Biochemist: A lone tryptophan marks the mostly helical site on our target, the flagellar protein FliT from Bacillaceae. The binder is a nanobody, and numbering is sequential along each chain.

Target: MSSVFEVHTLTAQLLNLLDQPAKQDERDTLIGQIDNKLNEREAAMKNIAAPFTDREKEQLHEINEWNKEIVQKMSMVKTIIQADMQRLKKTKDGANKYVNPYQSVQADGMFYDKRK

Starting nanobody: QVQLVESGGGLVQAGDSLRLSCAASGLNFNIATLGWFRQAPGREREFVASIVISYGSTYGTDSVKGRFAISRDNAKNTMYLQMNSLKPEDTAVYYCAALSATAGPNDWPYWGQGTQVTVSS

Folding the sequences together gives this model.
Amino acid sequence: MSSVFEVHTLTAQLLNLLDQPAKQDERDTLIGQIDNKLNEREAAMKNIAAPFTDREKEQLHEINEWNKEIVQKMSMVKTIIQADMQRLKKTKDGANKYVNPYQSVQADGMFYDKRK
Amino acid sequence: QVQLVESGGGLVQAGDSLRLSCAASGLNFNIATLGWFRQAPGREREFVASIVISYGSTYGTDSVKGRFAISRDNAKNTMYLQMNSLKPEDTAVYYCAALSATAGPNDWPYWGQGTQVTVSS
Repeated sequence: MSSVFEVHTLTAQLLNLLDQPAKQDERDTLIGQIDNKLNEREAAMKNIAAPFTDREKEQLHEINEWNKEIVQKMSMVKTIIQADMQRLKKTKDGANKYVNPYQSVQADGMFYDKRK
Repeated sequence: QVQLVESGGGLVQAGDSLRLSCAASGLNFNIATLGWFRQAPGREREFVASIVISYGSTYGTDSVKGRFAISRDNAKNTMYLQMNSLKPEDTAVYYCAALSATAGPNDWPYWGQGTQVTVSS
């Protein structure tokens, strides 16, 4: 199967993961699954190269539309991560060096980064 | 335990239609990608068509384009393959396969037992 088909499948899987409701006790697992899928998709995207067939162009169009949804949904995940980090900061006074429990999650503009 | 059970195969003549069904259990159907593969005697198993269950987005290979249609019924946890204008070269064992949301895109972990489709000239 083509690299475009692989990225199309990975993008659909990522959207499905982002749409999953997560209770607080399931959230770490789901975020890890999202991060793994983002890494798989990034690796597969490196193999995409022109020229494209008409079917590949159709899939690329759908991928592009799905990417807009992904950006929105990843913003929601960032909000959840920020809220979790605020709870951790509040319960662990003065713990300036603790590791972000969600550091494995990566998304376009959504990665929670430690600030100076 | 994941189970995929195909049905609807049989012997038909060229130009006939068949509808295959794949009943799925033991997985989260709504977030799966399901697919049909086929294997003719002496050949490698090949991808035929797939459907992203949650979005209803479908894909099929060029060899079946315009002749085969894949669909789903989420209430029944069932995927279908409508095969029209069958040709002798469509003769194969047809397999249902499922790809969970966490599996790699080329690493289909779940398979049915297969159903034989035979198209005589």

Structural biologist: The structures and every shift in binding come from calculation, not experiment. Each mutant is built on and compared with the reference, the best design so far.

Biochemist: What about valine in place of Leu99 and histidine in place of Pro105, in the nanobody's CDR3?

Structural biologist: Leu99 grazes FliT's Thr9 and Gln13, while Pro105 rests against its Glu6, Thr9 and Leu10. Predicted binding is far weaker, with no reliable pose. Histidine may fit poorly in the compact proline's place, though valine could share the blame.

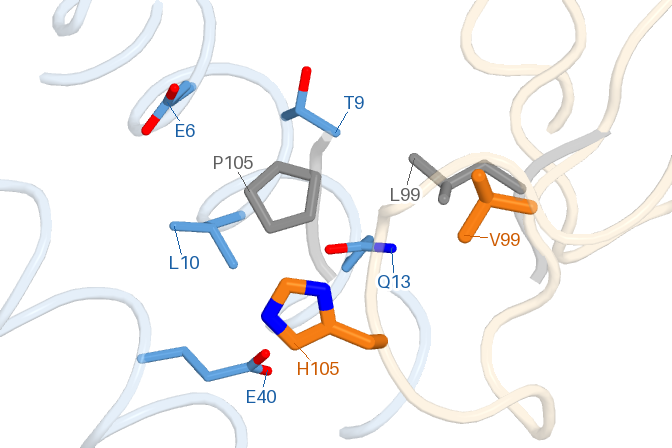
Val99 and His105 overlaid near FliT's Glu6, Thr9 and Gln13, with old side chains gray, new ones orange and target residues blue. These views use one predicted model apiece and draw its polar contacts as dashes; some don't hold up in repeat predictions, and the text doesn't count them.

Biochemist: And in CDR2, histidine in place of Ser54 and isoleucine in place of Tyr55?

Structural biologist: Ser54 hydrogen-bonds to FliT's Asn16. Tyr55 lies against its Leu15 and that tryptophan, Trp66, and hydrogen-bonds to Glu69. The calculation strongly disfavors this mutant and cannot place it confidently. Losing tyrosine's ring and hydroxyl probably contributes.

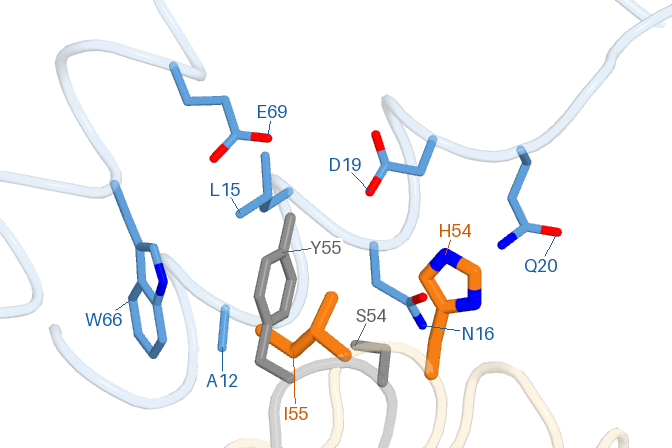
His54 and Ile55 with FliT's Asn16, Trp66 and Glu69.

Biochemist: Lysine in place of Ser57, with threonine in place of Tyr59?

Structural biologist: Ser57 hydrogen-bonds to FliT's Glu62 and touches Trp66; Tyr59 leans on the target's Phe5, Arg55 and Gln59. Predicted affinity falls sharply, leaving the pose uncertain. Lysine may be too long despite its suitable charge, and threonine too short.

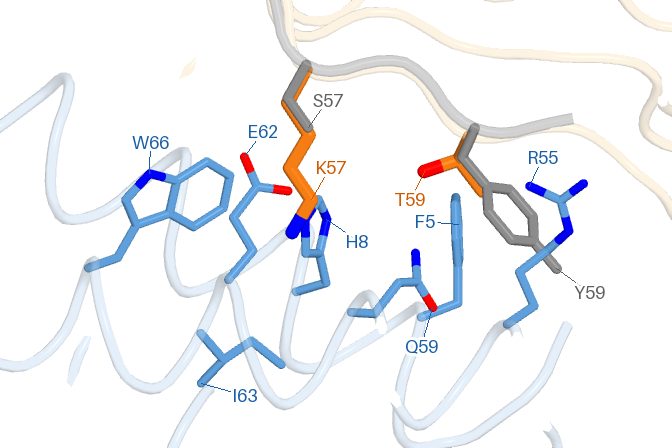
Lys57 and Thr59 overlaid near FliT's Phe5, Arg55 and Glu62.

Biochemist: How about isoleucine in place of Tyr59 and tyrosine in place of Leu99?

Structural biologist: Tyr59 covers FliT's Phe5 patch, whereas Leu99 only skims Thr9 and Gln13. This is a much poorer predicted binder, without a dependable pose. Hydrophobicity alone may not replace the flat ring, or the new tyrosine may crowd CDR3.

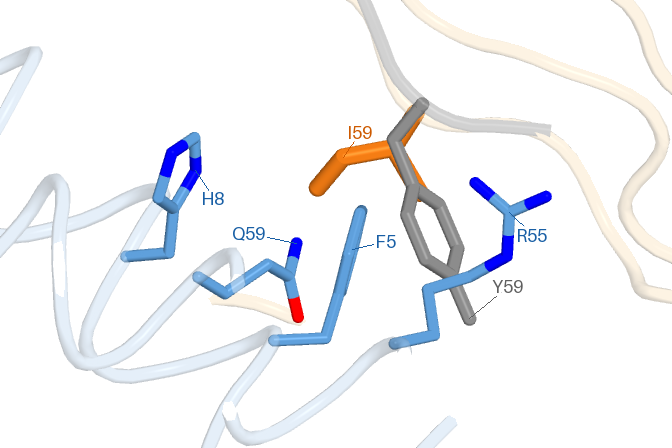
Isoleucine in place of Tyr59, overlaid near FliT's Phe5, Arg55 and Gln59.

Biochemist: Glutamine in place of Tyr59, and glutamate in place of Asn106?

Structural biologist: That changes the same ring, plus a hydrogen-bond partner of FliT's Glu6. Predicted binding is greatly reduced, and no clear complex emerges. Repulsion between the glutamates could compound the loss of aromatic packing.

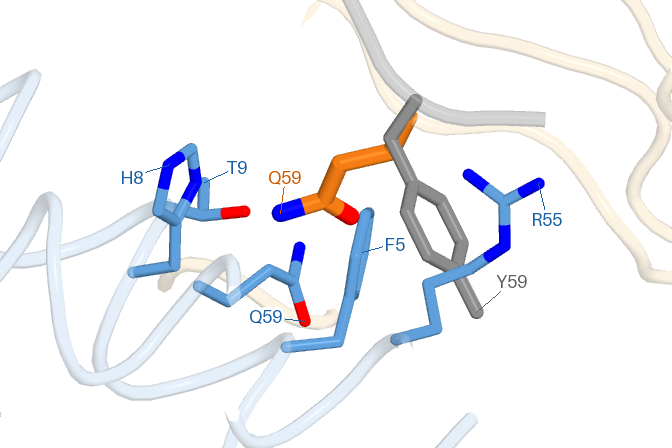
Glutamine in place of Tyr59, overlaid near FliT's Phe5 and Arg55.

Biochemist: What of leucine in place of Ala103 and phenylalanine in place of Asn106?

Structural biologist: Ala103's backbone hydrogen-bonds to FliT's Gln13 and Lys37, and Asn106 engages its Glu6. Predicted affinity falls steeply, with no trustworthy pose. Added bulk might hold the loop's backbone away from its partners.

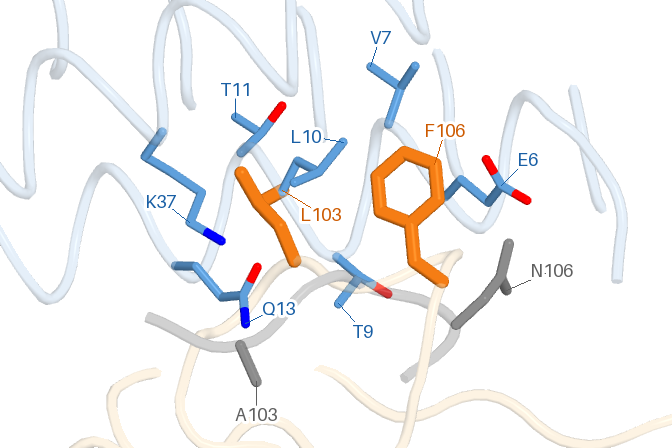
Leu103 and Phe106 overlaid near FliT's Glu6, Gln13 and Lys37.

Biochemist: Valine in place of Tyr55, with threonine in place of Ala101?

Structural biologist: Tyr55 meets FliT's Leu15, Trp66 and Glu69, and Ala101 its Leu17. The pair is heavily disfavored by the calculation, its placement unresolved. Valine probably lacks tyrosine's reach, and threonine may suit a nonpolar contact less well.

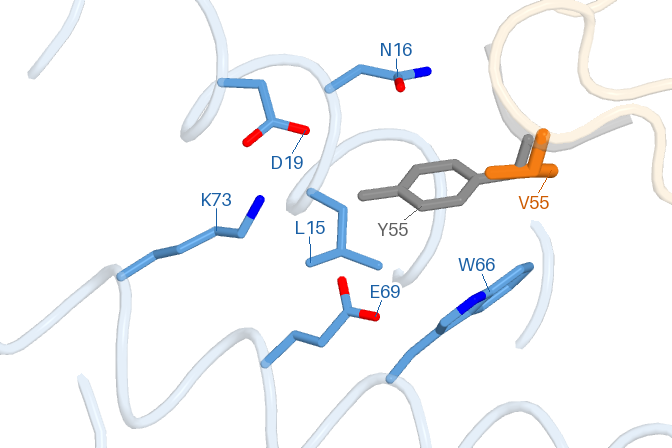
Valine in place of Tyr55, overlaid near FliT's Leu15, Trp66 and Glu69.

Biochemist: Glycine in place of Ser100, and isoleucine in place of Ala103?

Structural biologist: Both original backbones hydrogen-bond to FliT's Gln13, and Ala103's also to Lys37. Predicted binding is much weaker, with no credible pose. Glycine could loosen the loop while isoleucine crowds it.

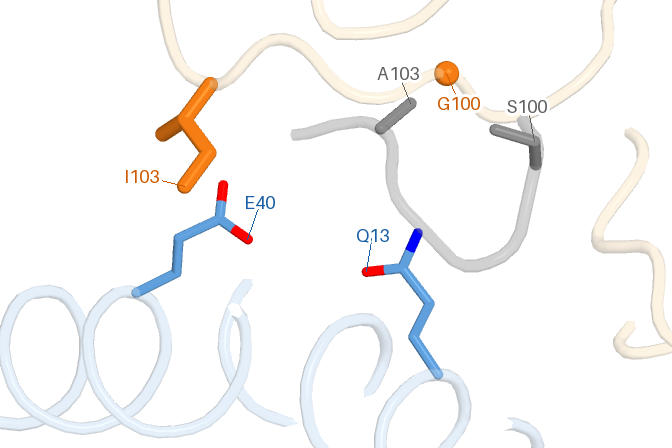
Gly100 and Ile103 overlaid near FliT's Gln13 and Glu40.

Biochemist: Serine in place of Asn30, and threonine in place of Ser100?

Structural biologist: Asn30, in CDR1, has no lasting contact; Ser100 makes that backbone bond to FliT's Gln13. Predicted binding is improved, and this mutant becomes the reference. Ser30 also lacks a steady partner, Thr100 keeps the bond, and Ala101 gains a backbone hydrogen bond to the target's Lys37. Branched threonine may steady the loop, but neither mutation is tested alone.

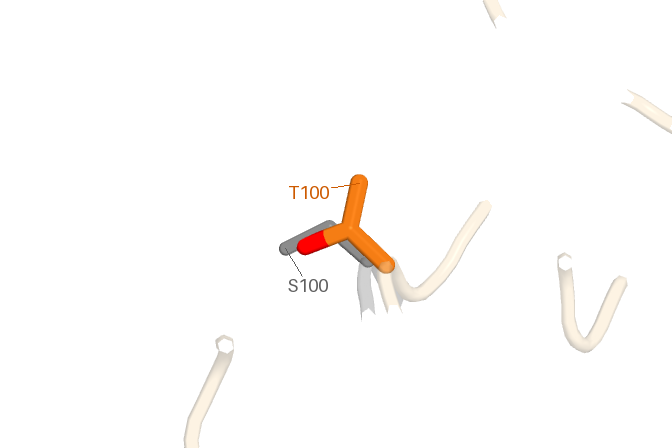
Threonine in place of Ser100, with no target residue near enough to draw.

Biochemist: What about tryptophan in place of Ser50 and asparagine in place of Tyr59?

Structural biologist: Ser50 brushes FliT's Phe5, which Tyr59 covers. This is a poorer predicted binder. Trp50 contacts the target's Phe5, His8 and Thr9, while Asn59 touches Phe5 and hydrogen-bonds to Arg55 and Gln59. Tyr55 gains a hydrogen bond to FliT's Asp19, and Ile31 loses packing against its Asn16. The new contacts may not repay the loss of tyrosine's ring.

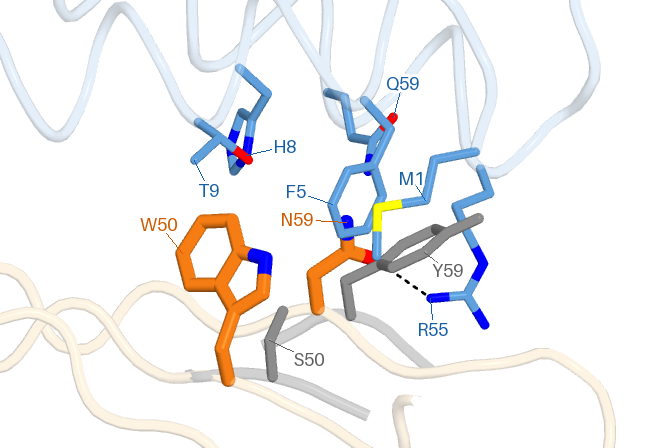
Trp50 and Asn59 with FliT's Phe5, His8, Arg55 and Gln59.

Biochemist: And leucine in place of Ser50, with lysine in place of Tyr59?

Structural biologist: Again, both originals face FliT's Phe5. Predicted affinity falls a long way, and the pose is unreliable. Lysine may be repelled by the target's Arg55.

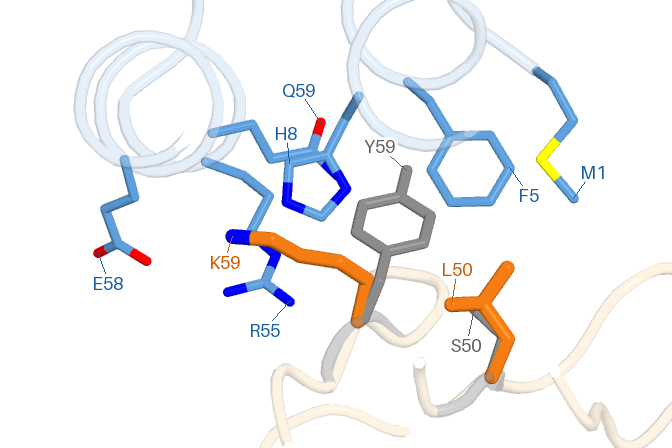
Leu50 and Lys59 overlaid near FliT's Phe5 and Arg55.

Biochemist: Arginine in place of Ser50, and phenylalanine in place of Asn106?

Structural biologist: In this reference, Ser50 scarcely reaches FliT's Phe5, and Asn106 its Met1 and Glu6. The calculation strongly disfavors the mutant, giving no settled pose. Such faint original contacts don't explain that, though burying arginine's charge might.

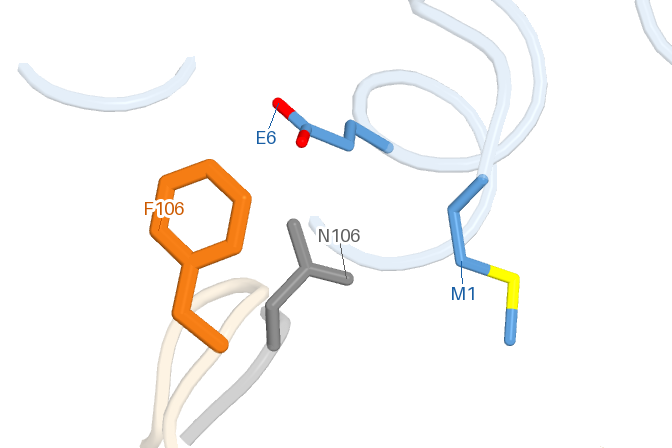
Phenylalanine in place of Asn106, overlaid near FliT's Met1 and Glu6.

Biochemist: Valine in place of Tyr55, with arginine in place of Tyr59?

Structural biologist: These rings sit against FliT's Trp66 and Phe5, respectively. Predicted binding is drastically reduced, with no convincing arrangement, plausibly because both aromatic anchors are gone.

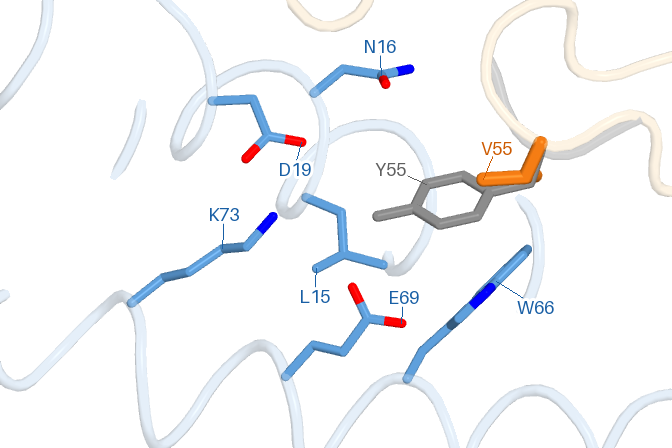
Valine in place of Tyr55, overlaid near FliT's Trp66 and Glu69.

Biochemist: How about isoleucine in place of Val52 and phenylalanine in place of Ala101?

Structural biologist: Val52 touches FliT's Ala12, and Ala101 its Leu17 and Lys37. This is a far poorer predicted binder that cannot be placed reliably. Either spot may lack room for a larger side chain.

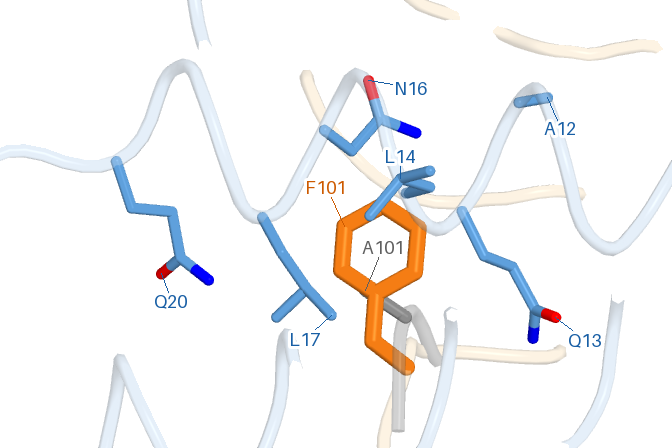
Phenylalanine in place of Ala101, overlaid near FliT's Gln13 and Leu17.

Biochemist: Threonine in place of Ile31, and glutamine in place of Ala103?

Structural biologist: Ile31 contacts FliT's Asn16 and Gln20, with a backbone bond to Asn16; Ala103 bonds to its Gln13 and Lys37. Predicted binding is far weaker. Thr31 keeps only the Asn16 packing, and Gln103 only the Gln13 bond. Thr102 picks up the target's Lys37, but Ala101 loses it, and Tyr55 loses its bond to Glu69. The whole interface seems to shift.

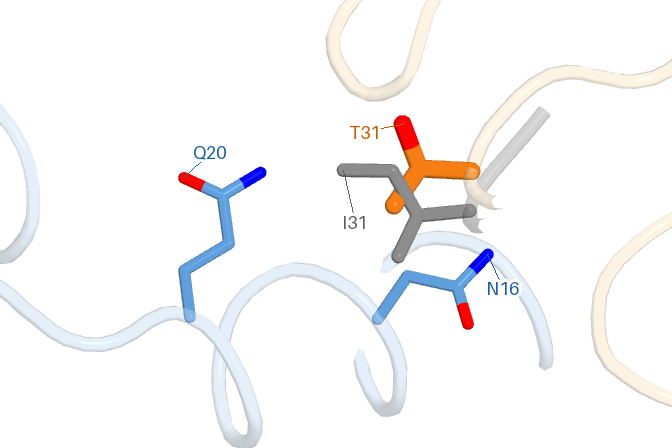
Threonine in place of Ile31, with FliT's Asn16 and Gln20.

Biochemist: Serine in place of Phe29, and isoleucine in place of Asn106?

Structural biologist: Phe29 has no steady target contact, and Asn106 grazes FliT's Met1 and Glu6. Predicted affinity rises greatly, making this the reference. Ile106 merely brushes Met1, but Ser29's backbone hydrogen-bonds to the target's Asn16. Ala32 now lies against FliT's Gln13 and Asn16, and Ala101 against Gln13, while Ile31's packing and Ser54's hydrogen bond disappear. Removing the ring may let CDR1 resettle, although isoleucine could contribute too.

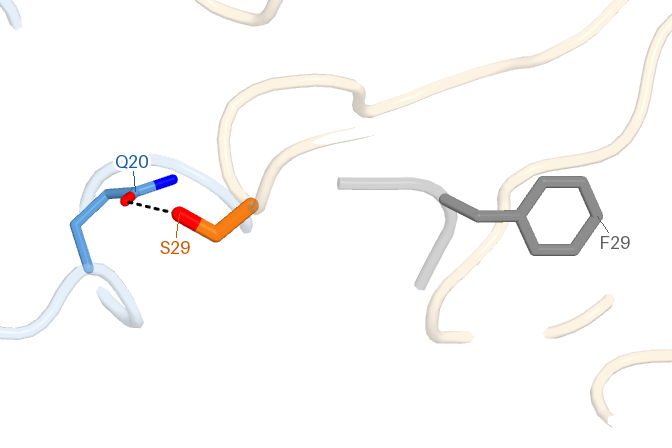
Serine in place of Phe29 near FliT's Gln20, with the old binder overlaid on the new pose.

Biochemist: Threonine in place of Asn28, and lysine in place of Ser54?

Structural biologist: Neither original holds a steady target contact now. Predicted binding is essentially unchanged, so the reference stays. Thr28 remains unengaged, while Lys54 forms salt bridges with FliT's Asp19 and Glu69. Repulsion from the target's nearby Lys73, and some packing lost by Tyr55 and Ser57, may cancel the benefit.

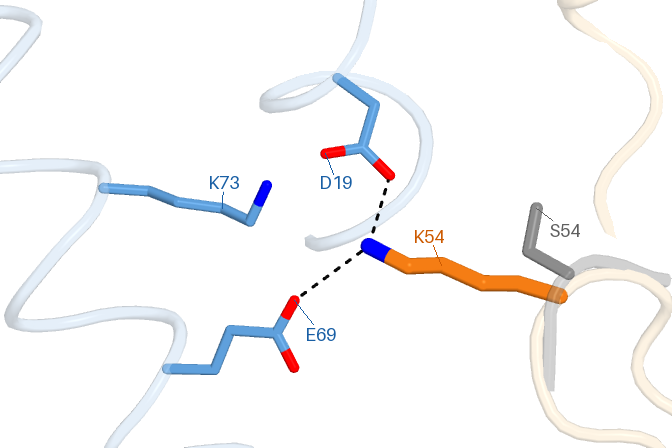
Lysine in place of Ser54, with FliT's Asp19, Glu69 and Lys73.

Biochemist: Which design comes out best?

Structural biologist: The one carrying Ser29, Ser30, Thr100 and Ile106, a far better predicted binder than the start, with a confidently modelled interface.

Its sequence: QVQLVESGGGLVQAGDSLRLSCAASGLNSSIATLGWFRQAPGREREFVASIVISYGSTYGTDSVKGRFAISRDNAKNTMYLQMNSLKPEDTAVYYCAALTATAGPIDWPYWGQGTQVTVSS

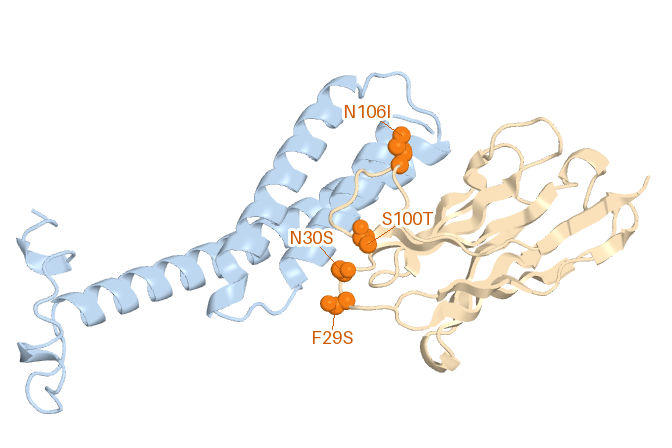
The final complex, with FliT pale blue, the nanobody pale orange and mutated side chains as orange spheres.

Biochemist: So what does this target want from a binder?

Structural biologist: The predictions favor two aromatic anchors: Tyr55 against FliT's Leu15, Trp66 and Glu69, and Tyr59 against its Phe5, Arg55 and Gln59. Nearby, they favor keeping Val52 on the target's Ala12, Ser57 bonded to its Glu62, and Pro105 by its Thr9 and Leu10. They also favor small residues, Ser29, Thr100, Ala101 and Ala103, whose backbones reach FliT's Asn16, Gln13 and Lys37. Because the mutations come in pairs, individual roles remain inferences. Still, the calculations argue against replacing either tyrosine, enlarging Ala101 or Ala103, or counting on an added salt bridge beside a like charge.